Side-chain substitutions in a nanobody against glycine cleavage system H protein

The site on glycine cleavage system H protein from Ruthia magnifica subsp. Calyptogena magnifica posed a mixed chemical problem. Loops rich in aspartate and amide side chains lay beside a helix bearing aliphatic ones, so a binder had to cover nonpolar surface while supplying partners for polar groups that would otherwise face water.

The target sequence was: MSEIRDDRQYTQTHEWILDHGDGTYTMGITDHAQALLGDMVFVELPNIDDEVSIEDEFCVVESVKAASGVYAPADLQIIKVNKALDDEPELINYSCYDDGWLVKFKSHSVDDLMNVAVYAQILD

The starting design, a nanobody of 116 residues, was: QLQLVESGGGLVQAGGSLRLSCTASGSTSLMGWFRQGPGKEREFVAVIFWRSGTTYYVDSVKGRFTISRDNAKNTLYLQMNSLKSEDTAVYYCAAQSPANAFPLYWGKGTRVTVSS

A model of the two together, with the target as the first chain:
């Protein structure tokens, strides 16, 4: 059974979004997503200050089994990237909700997010 | 607090159709239908996102049920066609609020009985 945190929201494509309440957000992939993908070998992170339109691919996570794009959940500007993933992409496997975060961004709002109860039901 | 009021449940013959409605008292970011059959746990049926209109369905209802919305009326619909006895359940409307997304708000439910 996948772990799901109750302090954040989720996308249809298995990312988590933590709303800090000040117009900034942290984003990563869910425990379900990392388990499906398997052992991470590489993460293609965006650059700080990149401006990304909703639904554009801005990050790629690559495992031994597959590569998966990560798509913008809103119009956003990247304000921080997790440089630890350059050396230790497996943080996504071990600590997807904590040390394995991908980016921090700012945005006016992020729509179409599921809370823990809805996301749990989508997973079955 | 967001209030949800369902209607449209009833008794229907297998193979028949029903349309459920759910009106929300305020803004929602997501609305959906869940159901609980006799002696079963509540299960997901369908959801629709307010902004994108993207829909998700449980496999057992794909091709038979259609979720839709009327944003002007703050109303969610579930068109249920080709009904089977296994669709017998209390159907609950559920929603997330854009102002406070963490609780899931629930209606009181509407009963659907499919007779053979």
């Amino acid at each position: 059974m996948s772990e799901i945190r109750d302090d954040r929201q989720y996308t249809q494509t298995h990312e988590w979004i933590l709303d800090h309440g000040d117009g900034t957000y942290t984003m990563g992939i869910t425990d379900h997503a990392q388990a499906l993908l398997g052992d991470m070998v590489f993460v293609e992170l965006p650059n700080i200050d990149d401006e990304v339109s909703i639904e554009d691919e801005f990050c790629v996570v690559e495992s031994v089994k597959a590569a998966s794009g990560v798509y913008a959940p809103a119009d956003l500007q990247i304000i921080k990237v997790n440089k630890a993933l350059d050396d230790e992409p497996e943080l996504i496997n071990y600590s997807c909700y904590d040390d394995g975060w991908l980016v921090k961004f700012k945005s006016h709002s992020v729509d179409d997010l599921m809370n823990v109860a809805v996301y749990a039901q989508i997973l079955d | 607090q967001l209030q949800l009021v369902e209607s449209g449940g009833g008794l229907v013959q297998a193979g028949g159709s029903l349309r459920l409605s759910c009106t929300a008292s305020g803004s929602t970011s997501l609305m959906g239908w869940f159901r609980q059959g006799p002696g079963k746990e509540r299960e997901f049926v369908a959801v629709i996102f307010w902004r994108s209109g993207t829909t998700y369905y449980v496999d057992s209802v794909k091709g038979r049920f259609t979720i839709s919305r009327d944003n002007a009326k703050n109303t969610l619909y579930l068109q249920m066609n080709s009904l089977k006895s296994e669709d017998t359940a209390v159907y609950y409307c559920a929603a997330q609020s854009p102002a406070n997304a963490f609780p899931l708000y629930w209606g009181k439910g509407t009963r659907v009985t499919v007779s053979s």

All structures and binding outcomes were computed, and none was measured. Residues are numbered sequentially along each chain, without an antibody numbering scheme. A script made each candidate from the incumbent, the best design up to that point.

In the starting model, binder L30, F34, F44 and L104 covered the target helix at A117, V118, Q121 and I122. Binder F49, R51, S52 and Q96 engaged the target loop from D111 to N115, while binder Y56 reached target Q12 and binder F102 lay against target D7 and R8.

The first candidate, with T54Y, F102H and L104V, was predicted to bind far worse. Binder T54 had only grazed target Q12, but F102 had covered D7 and R8, and L104 had covered A117 and V118. The variant could not be placed reliably. Reduced nonpolar contact was a plausible cause, although no substitution could be blamed individually.

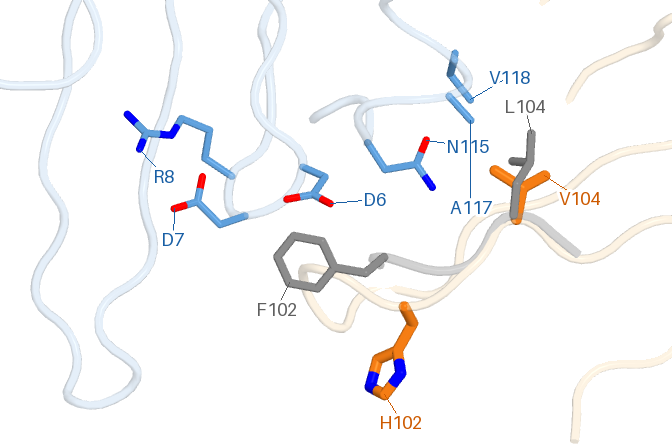
Binder F102H and L104V are shown with old side chains in gray, new ones in orange, and target residues including D7, R8, A117 and V118 in blue. In every panel, a dashed line is a polar contact in that particular model; the text follows the consensus of the predictions, so the two can differ.

T54S, P98I and A101I together gave no appreciable change in predicted binding. Binder I101 kept the backbone hydrogen bond to target N115 and added contact with Q9, while position 54 stayed marginal and position 98 made no lasting contact. These positions appeared tolerant, but the substitutions were not kept.

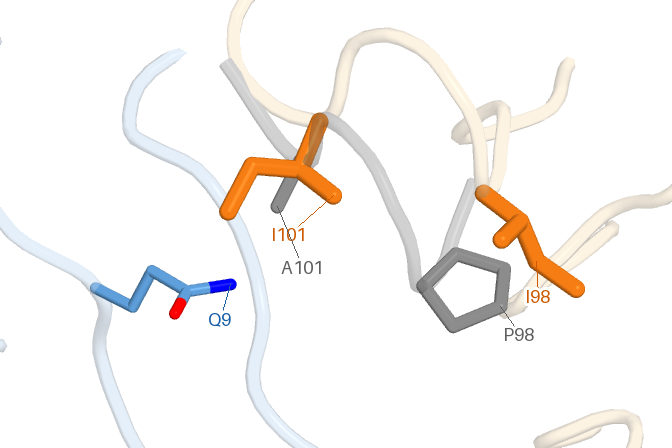
Binder A101I and P98I are shown with target Q9.

Adding F49Y was expected to leave binding about the same. Binder F49 had rested against target Q12, D112, L113 and M114. Tyrosine formed hydrogen bonds to Q12 and the D112 backbone but lost M114, and packing by binder R51 and F102 also lapsed. The gains and losses may have cancelled, and F49 stayed.

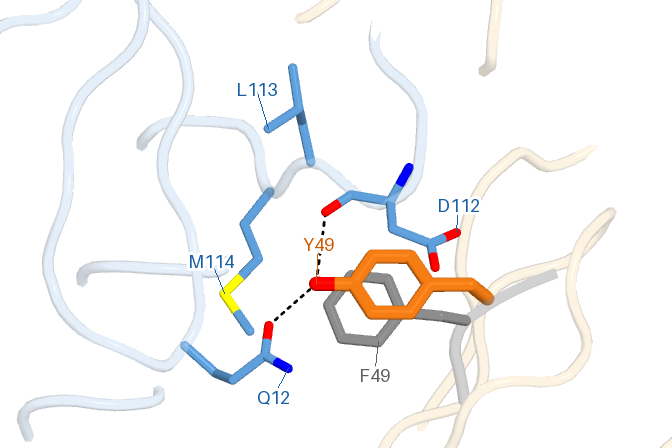
Binder F49Y is shown with target Q12, D112, L113 and M114.

T54H made little difference to computed binding. Where threonine had skimmed target Q12, histidine lay against target D112 and hydrogen-bonded to it, while binder R51 lost its packing on target D111. A new hydrogen bond again brought no net benefit, and the incumbent stood.

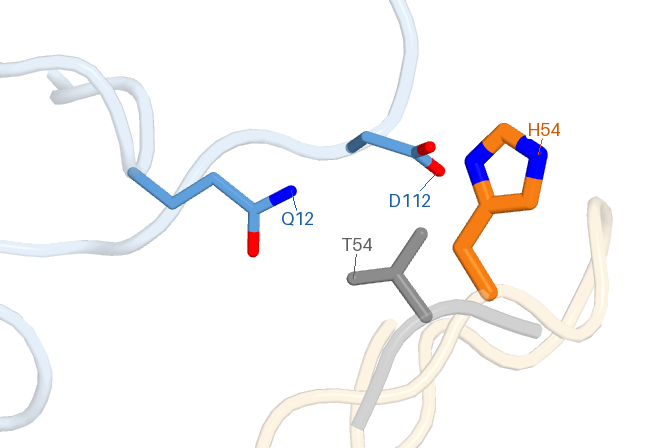
Binder T54H is shown with target Q12 and D112.

Incorporating S29D and F49N sharply reduced predicted affinity. Binder S29 had made no stable contact, whereas F49 had bridged target Q12 and the loop around D112. No dependable pose emerged. Removing the aromatic ring and adding negative charge against an acidic site were both possible causes.

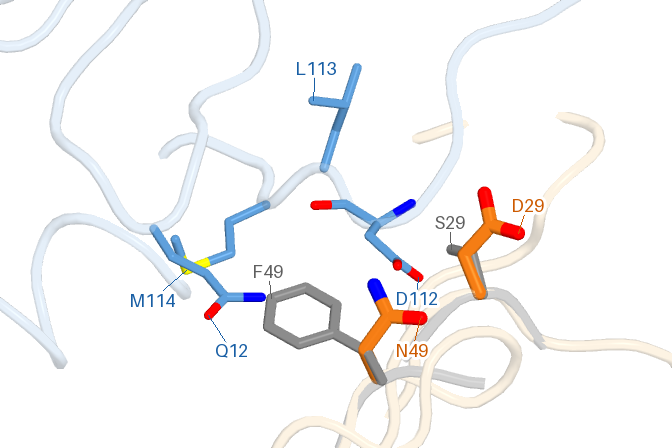
Binder F49N and S29D are laid onto the earlier design's pose beside target Q12, D112, L113 and M114.

The binder was next changed by P103A, with no net effect on modelled binding. Both residues only brushed target N115, and binder F102 lost its backbone hydrogen bond to that residue. The proline ring seemed dispensable, but the starting design remained the incumbent.

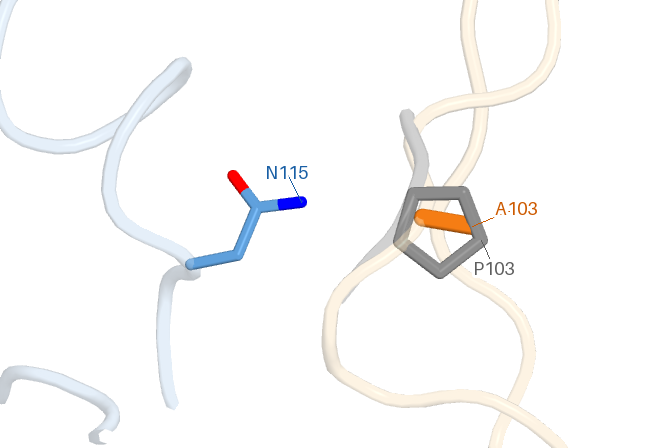
Binder P103A is shown with target N115.

The R51Y, Q96H and F102R variant was severely impaired in predicted binding. It removed the charge that binder R51 had paired with target D111, replaced the Q96 amide that had bonded to the backbone of target L113 and N115, and put a positive charge where F102 had met target R8. Any of these might explain why no credible complex formed.

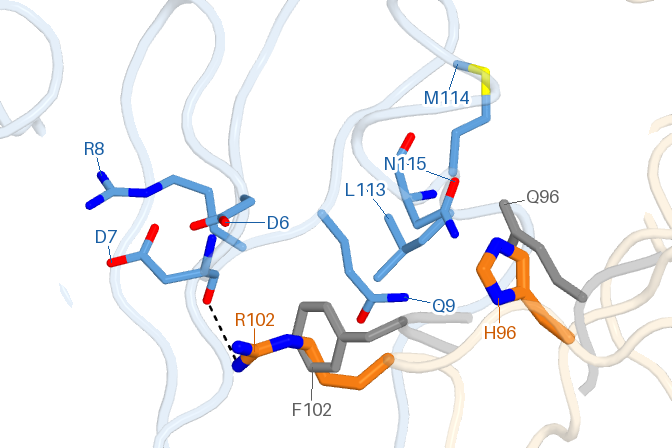
Binder Q96H and F102R are shown with target residues including D7, R8, L113, M114 and N115.

Q96H alone gave a far worse predicted binder. Besides bonding to the target backbone, binder Q96 had fitted against M114, N115 and V118, and with histidine the pose became uncertain. A rigid ring probably could not reproduce the reach and bonding geometry of glutamine. This substitution was enough to account for the previous result, though it did not clear the other two.

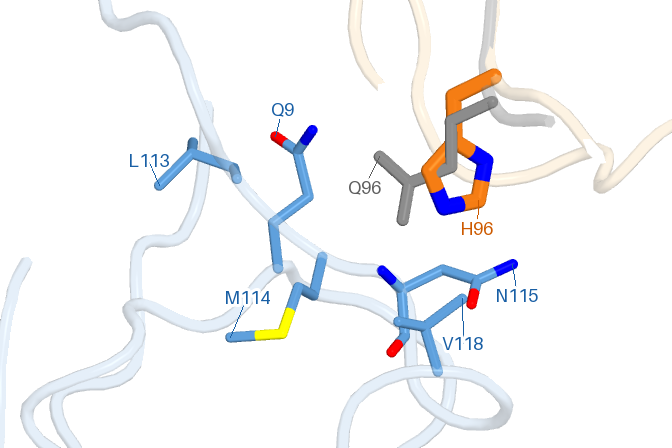
Binder Q96H is shown with target Q9, L113, M114, N115 and V118.

Adding S52D was expected to make binding much weaker. Binder S52 had hydrogen-bonded to target D112, and the variant had no reliable placement. Aspartate exchanged a hydrogen-bond donor for a negative charge facing another carboxylate, making repulsion a likely explanation.

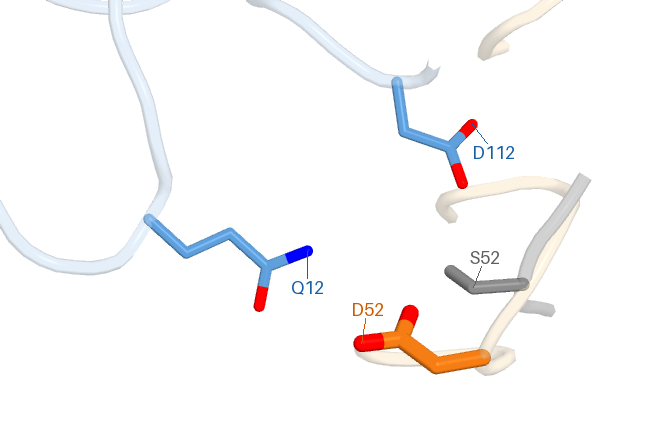
Binder S52D is shown with target Q12 and D112.

L104F made computed binding far weaker. Binder L104 had sat against target A117 and V118 on the helix, and phenylalanine left no trustworthy pose. Since both side chains are hydrophobic, the larger, flatter ring probably had the wrong shape for this space.

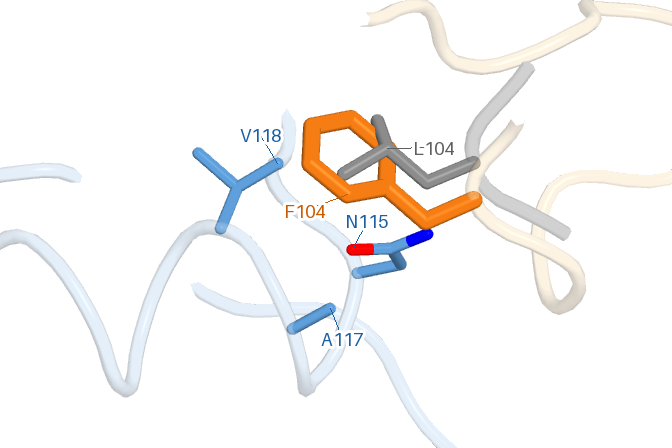
Binder L104F is shown with target N115, A117 and V118.

Incorporating Y56N and F102I greatly lowered predicted affinity. Binder Y56 had spanned target Q12 and I122, and F102 had covered target D7 and R8. The smaller replacements may have fallen short of those surfaces, but their effects were not separated and the complex could not be modelled with confidence.

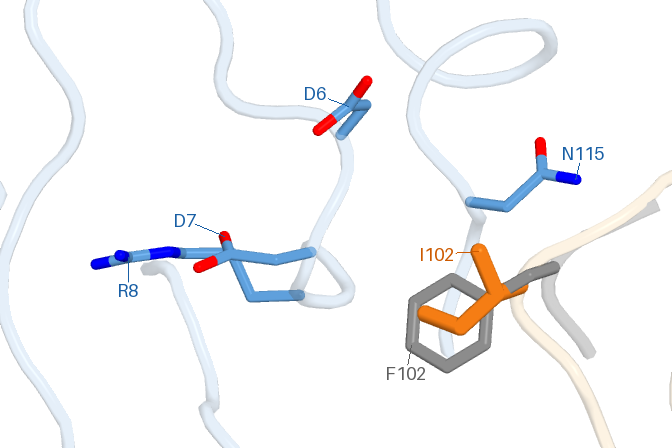
Binder F102I is shown with target D6, D7, R8 and N115.

The binder was then changed by Y56R, and predicted binding improved. Arginine kept the contact with target I122 but, in this model, gave up tyrosine's hydrogen bond and packing with Q12. The contacts did not explain the gain, although a positive charge may have suited the acidic target. This candidate became the incumbent.

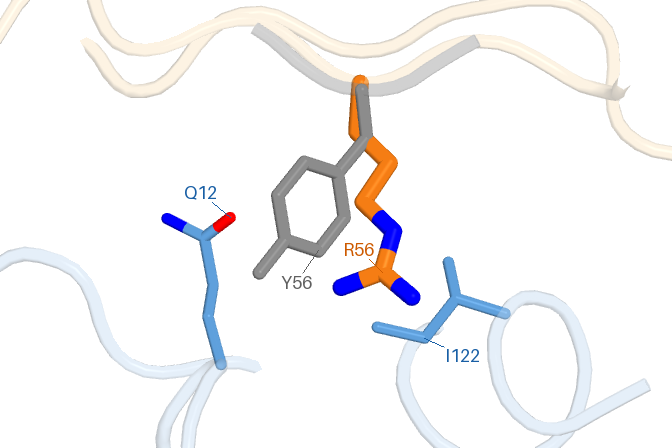
Binder Y56R is shown with target Q12 and I122.

The variant adding S29Q, F102L and P103A was predicted to bind better. Binder L102 still covered target D7 and R8, and Q29 lightly touched Q9. Backbone bonding to target N115 shifted from binder positions 101 and 102 to A103. Binder Q96 gained a hydrogen bond to N115 and L30 reached M114, while the backbones of binder R51 and S52 lost bonds to target D112. The binder loop may have settled more favorably around N115, but P103A alone had been neutral, so the credit belonged to the combination. All three were carried forward.

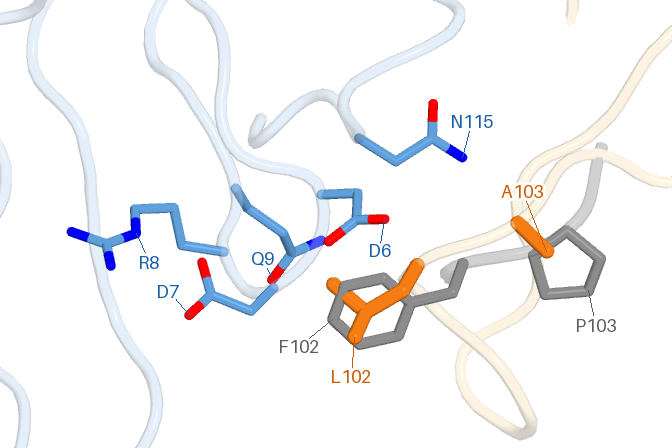
Binder F102L and P103A are shown with target D6, D7, R8, Q9 and N115.

S52V with L104G gave a much poorer predicted binder. Valine lacked the hydroxyl that had bonded to target D112, and glycine had no side chain to cover A117 and V118. Either loss could have accounted for the absence of a convincing pose.

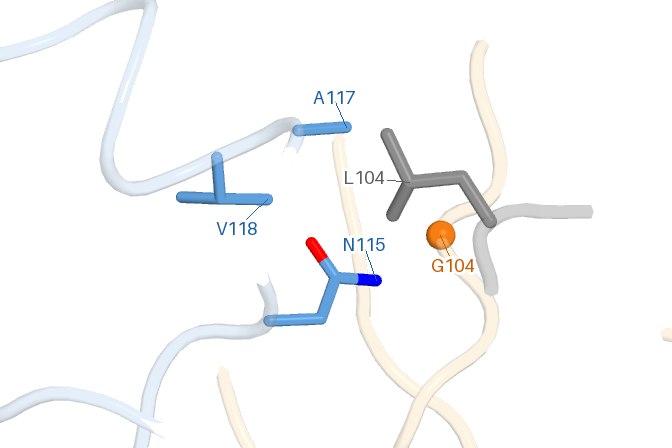
Binder L104G is shown with target N115, A117 and V118.

Adding Q29N, T54S and R56Y was expected to weaken binding. In the incumbent, binder R56 now hydrogen-bonded to target Q12, whereas the restored tyrosine kept only the I122 contact. Binder N29 lost the light touch on target Q9, S54 stayed marginal, and Q96 lost its added bond to N115. The result agreed with the earlier preference for R56 without isolating it.

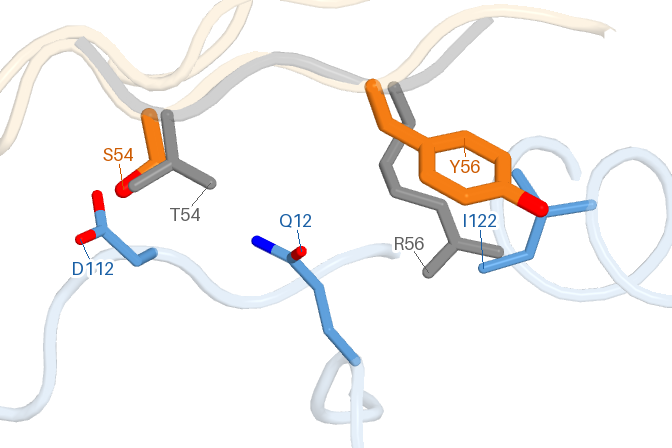
Binder R56Y and T54S are shown with target Q12, D112 and I122.

L30I, R56Q and A101S made modelled binding far weaker. Binder I30 kept target M114 but lost V118, Q56 kept I122 but lost the bond to Q12, and position 101 remained peripheral. Binder Q96 also lost its added bond to target N115, and L102 slipped off D7. Renewed bonds from the backbones of binder R51 and S52 to target D112 apparently could not offset these scattered losses.

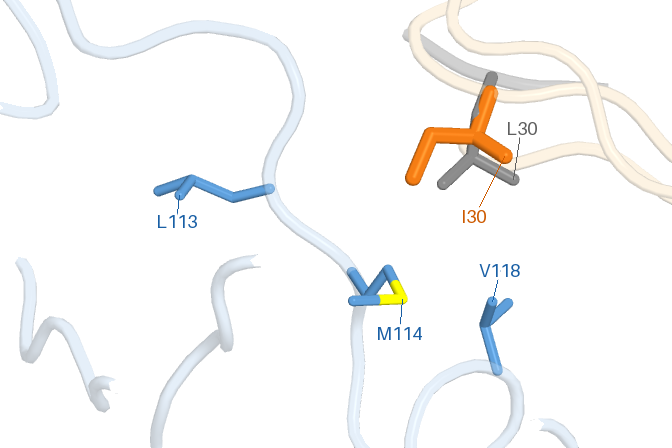
Binder L30I is shown with target L113, M114 and V118.

Incorporating S52T reduced predicted affinity. Threonine preserved the hydrogen bond to target D112 and added packing there, so the contacts offered no clear reason. Its extra methyl group may have strained a close fit, and serine was retained.

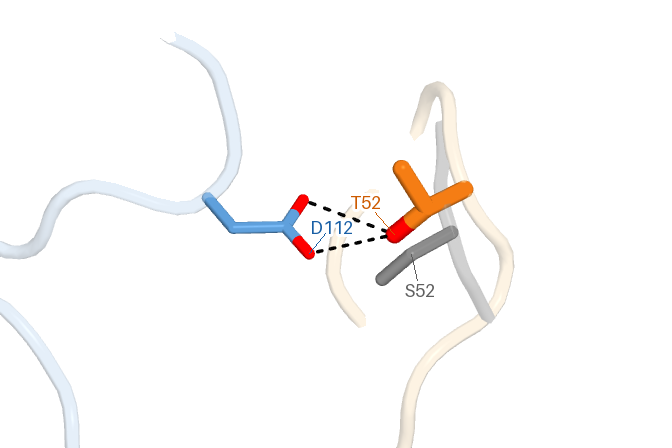
Binder S52T is shown with target D112.

The binder was changed by F49Q, R51Y and L102I, and a large loss of predicted binding followed. These removed the ring lying against target Q12, D112 and M114, abolished the charge paired with D111, and reshaped the side chain over D7 and R8. No reliable complex emerged, and the loss could not be apportioned.

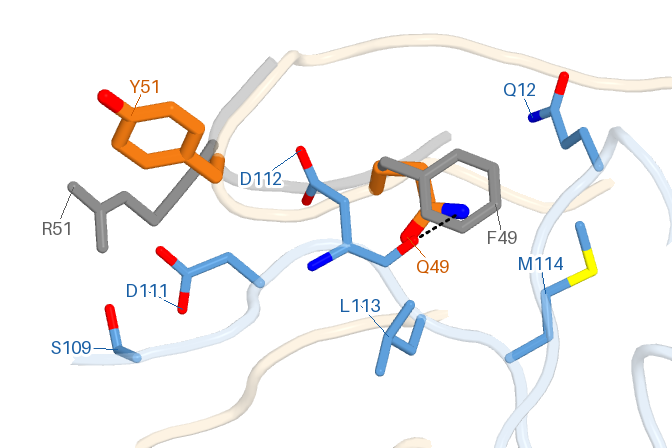
Binder F49Q and R51Y are shown with target residues including Q12, D111, D112 and M114.

The T28I and T54S variant was improved in predicted binding. Binder position 28 had no persistent target contact before or after, while S54 hydrogen-bonded to target Q12, which threonine had only grazed. That bond was a plausible contributor, but T54S had also appeared in a neutral and a weaker candidate without forming it, and an indirect effect of I28 remained possible. Both substitutions were kept.

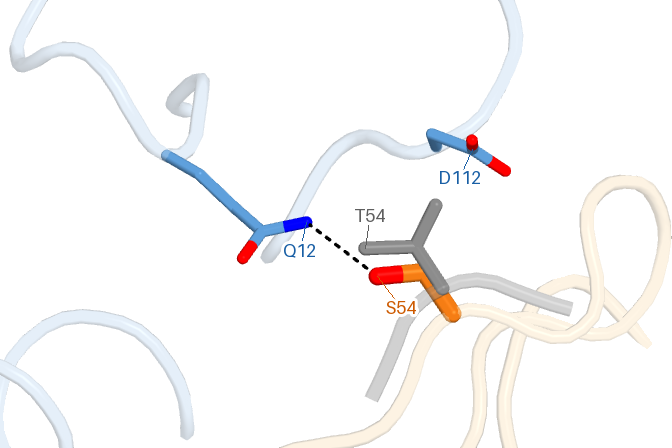
Binder T54S is shown with target Q12 and D112.

This last incumbent was the best design overall. It carried T28I, S29Q, T54S, Y56R, F102L and P103A, and was predicted to bind far better than the start, with a confidently modelled interface.

Its sequence was: QLQLVESGGGLVQAGGSLRLSCTASGSIQLMGWFRQGPGKEREFVAVIFWRSGSTRYVDSVKGRFTISRDNAKNTLYLQMNSLKSEDTAVYYCAAQSPANALALYWGKGTRVTVSS

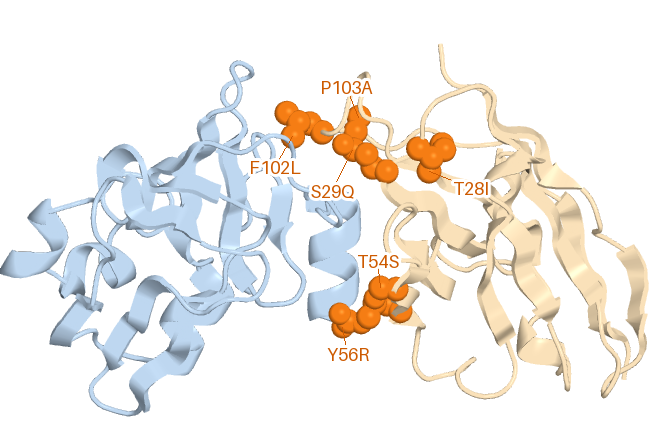
The final complex is shown with the target in pale blue, the binder in pale orange, and side chains that differ from the start as orange spheres.

Along the target's polar loops, the predictions favored a binder with glutamine at 96 to bond to the backbone of target L113 and N115, and serine at 52 to donate a hydrogen bond to D112. They favored arginine at binder position 56, spanning target Q12 and I122, and accepted either phenylalanine or tyrosine at 49. The best model also paired binder R51 with target D111 and binder S54 with target Q12, and bonded the backbones of binder A101 and A103 to target N115, though none of those contacts was shown to be necessary on its own. Nonpolar coverage came from binder leucines, with L104 on target A117 and V118, L30 on M114 and V118, and L102 across D7 and R8, while the untested binder F34 and F44 rested on target Q121.

The clearest things to avoid in the binder, according to the predictions, were histidine at 96, aspartate or even threonine at 52, and phenylalanine at 104. Evidence from combined substitutions also argued against shrinking 104, putting an amide at 49 or 56, removing the charge at 51, and using isoleucine at 30 or 102. Overall, the predictions favored hydrogen-bond donors and positive charge facing the target's acidic loop, with closely fitted leucines against its helix.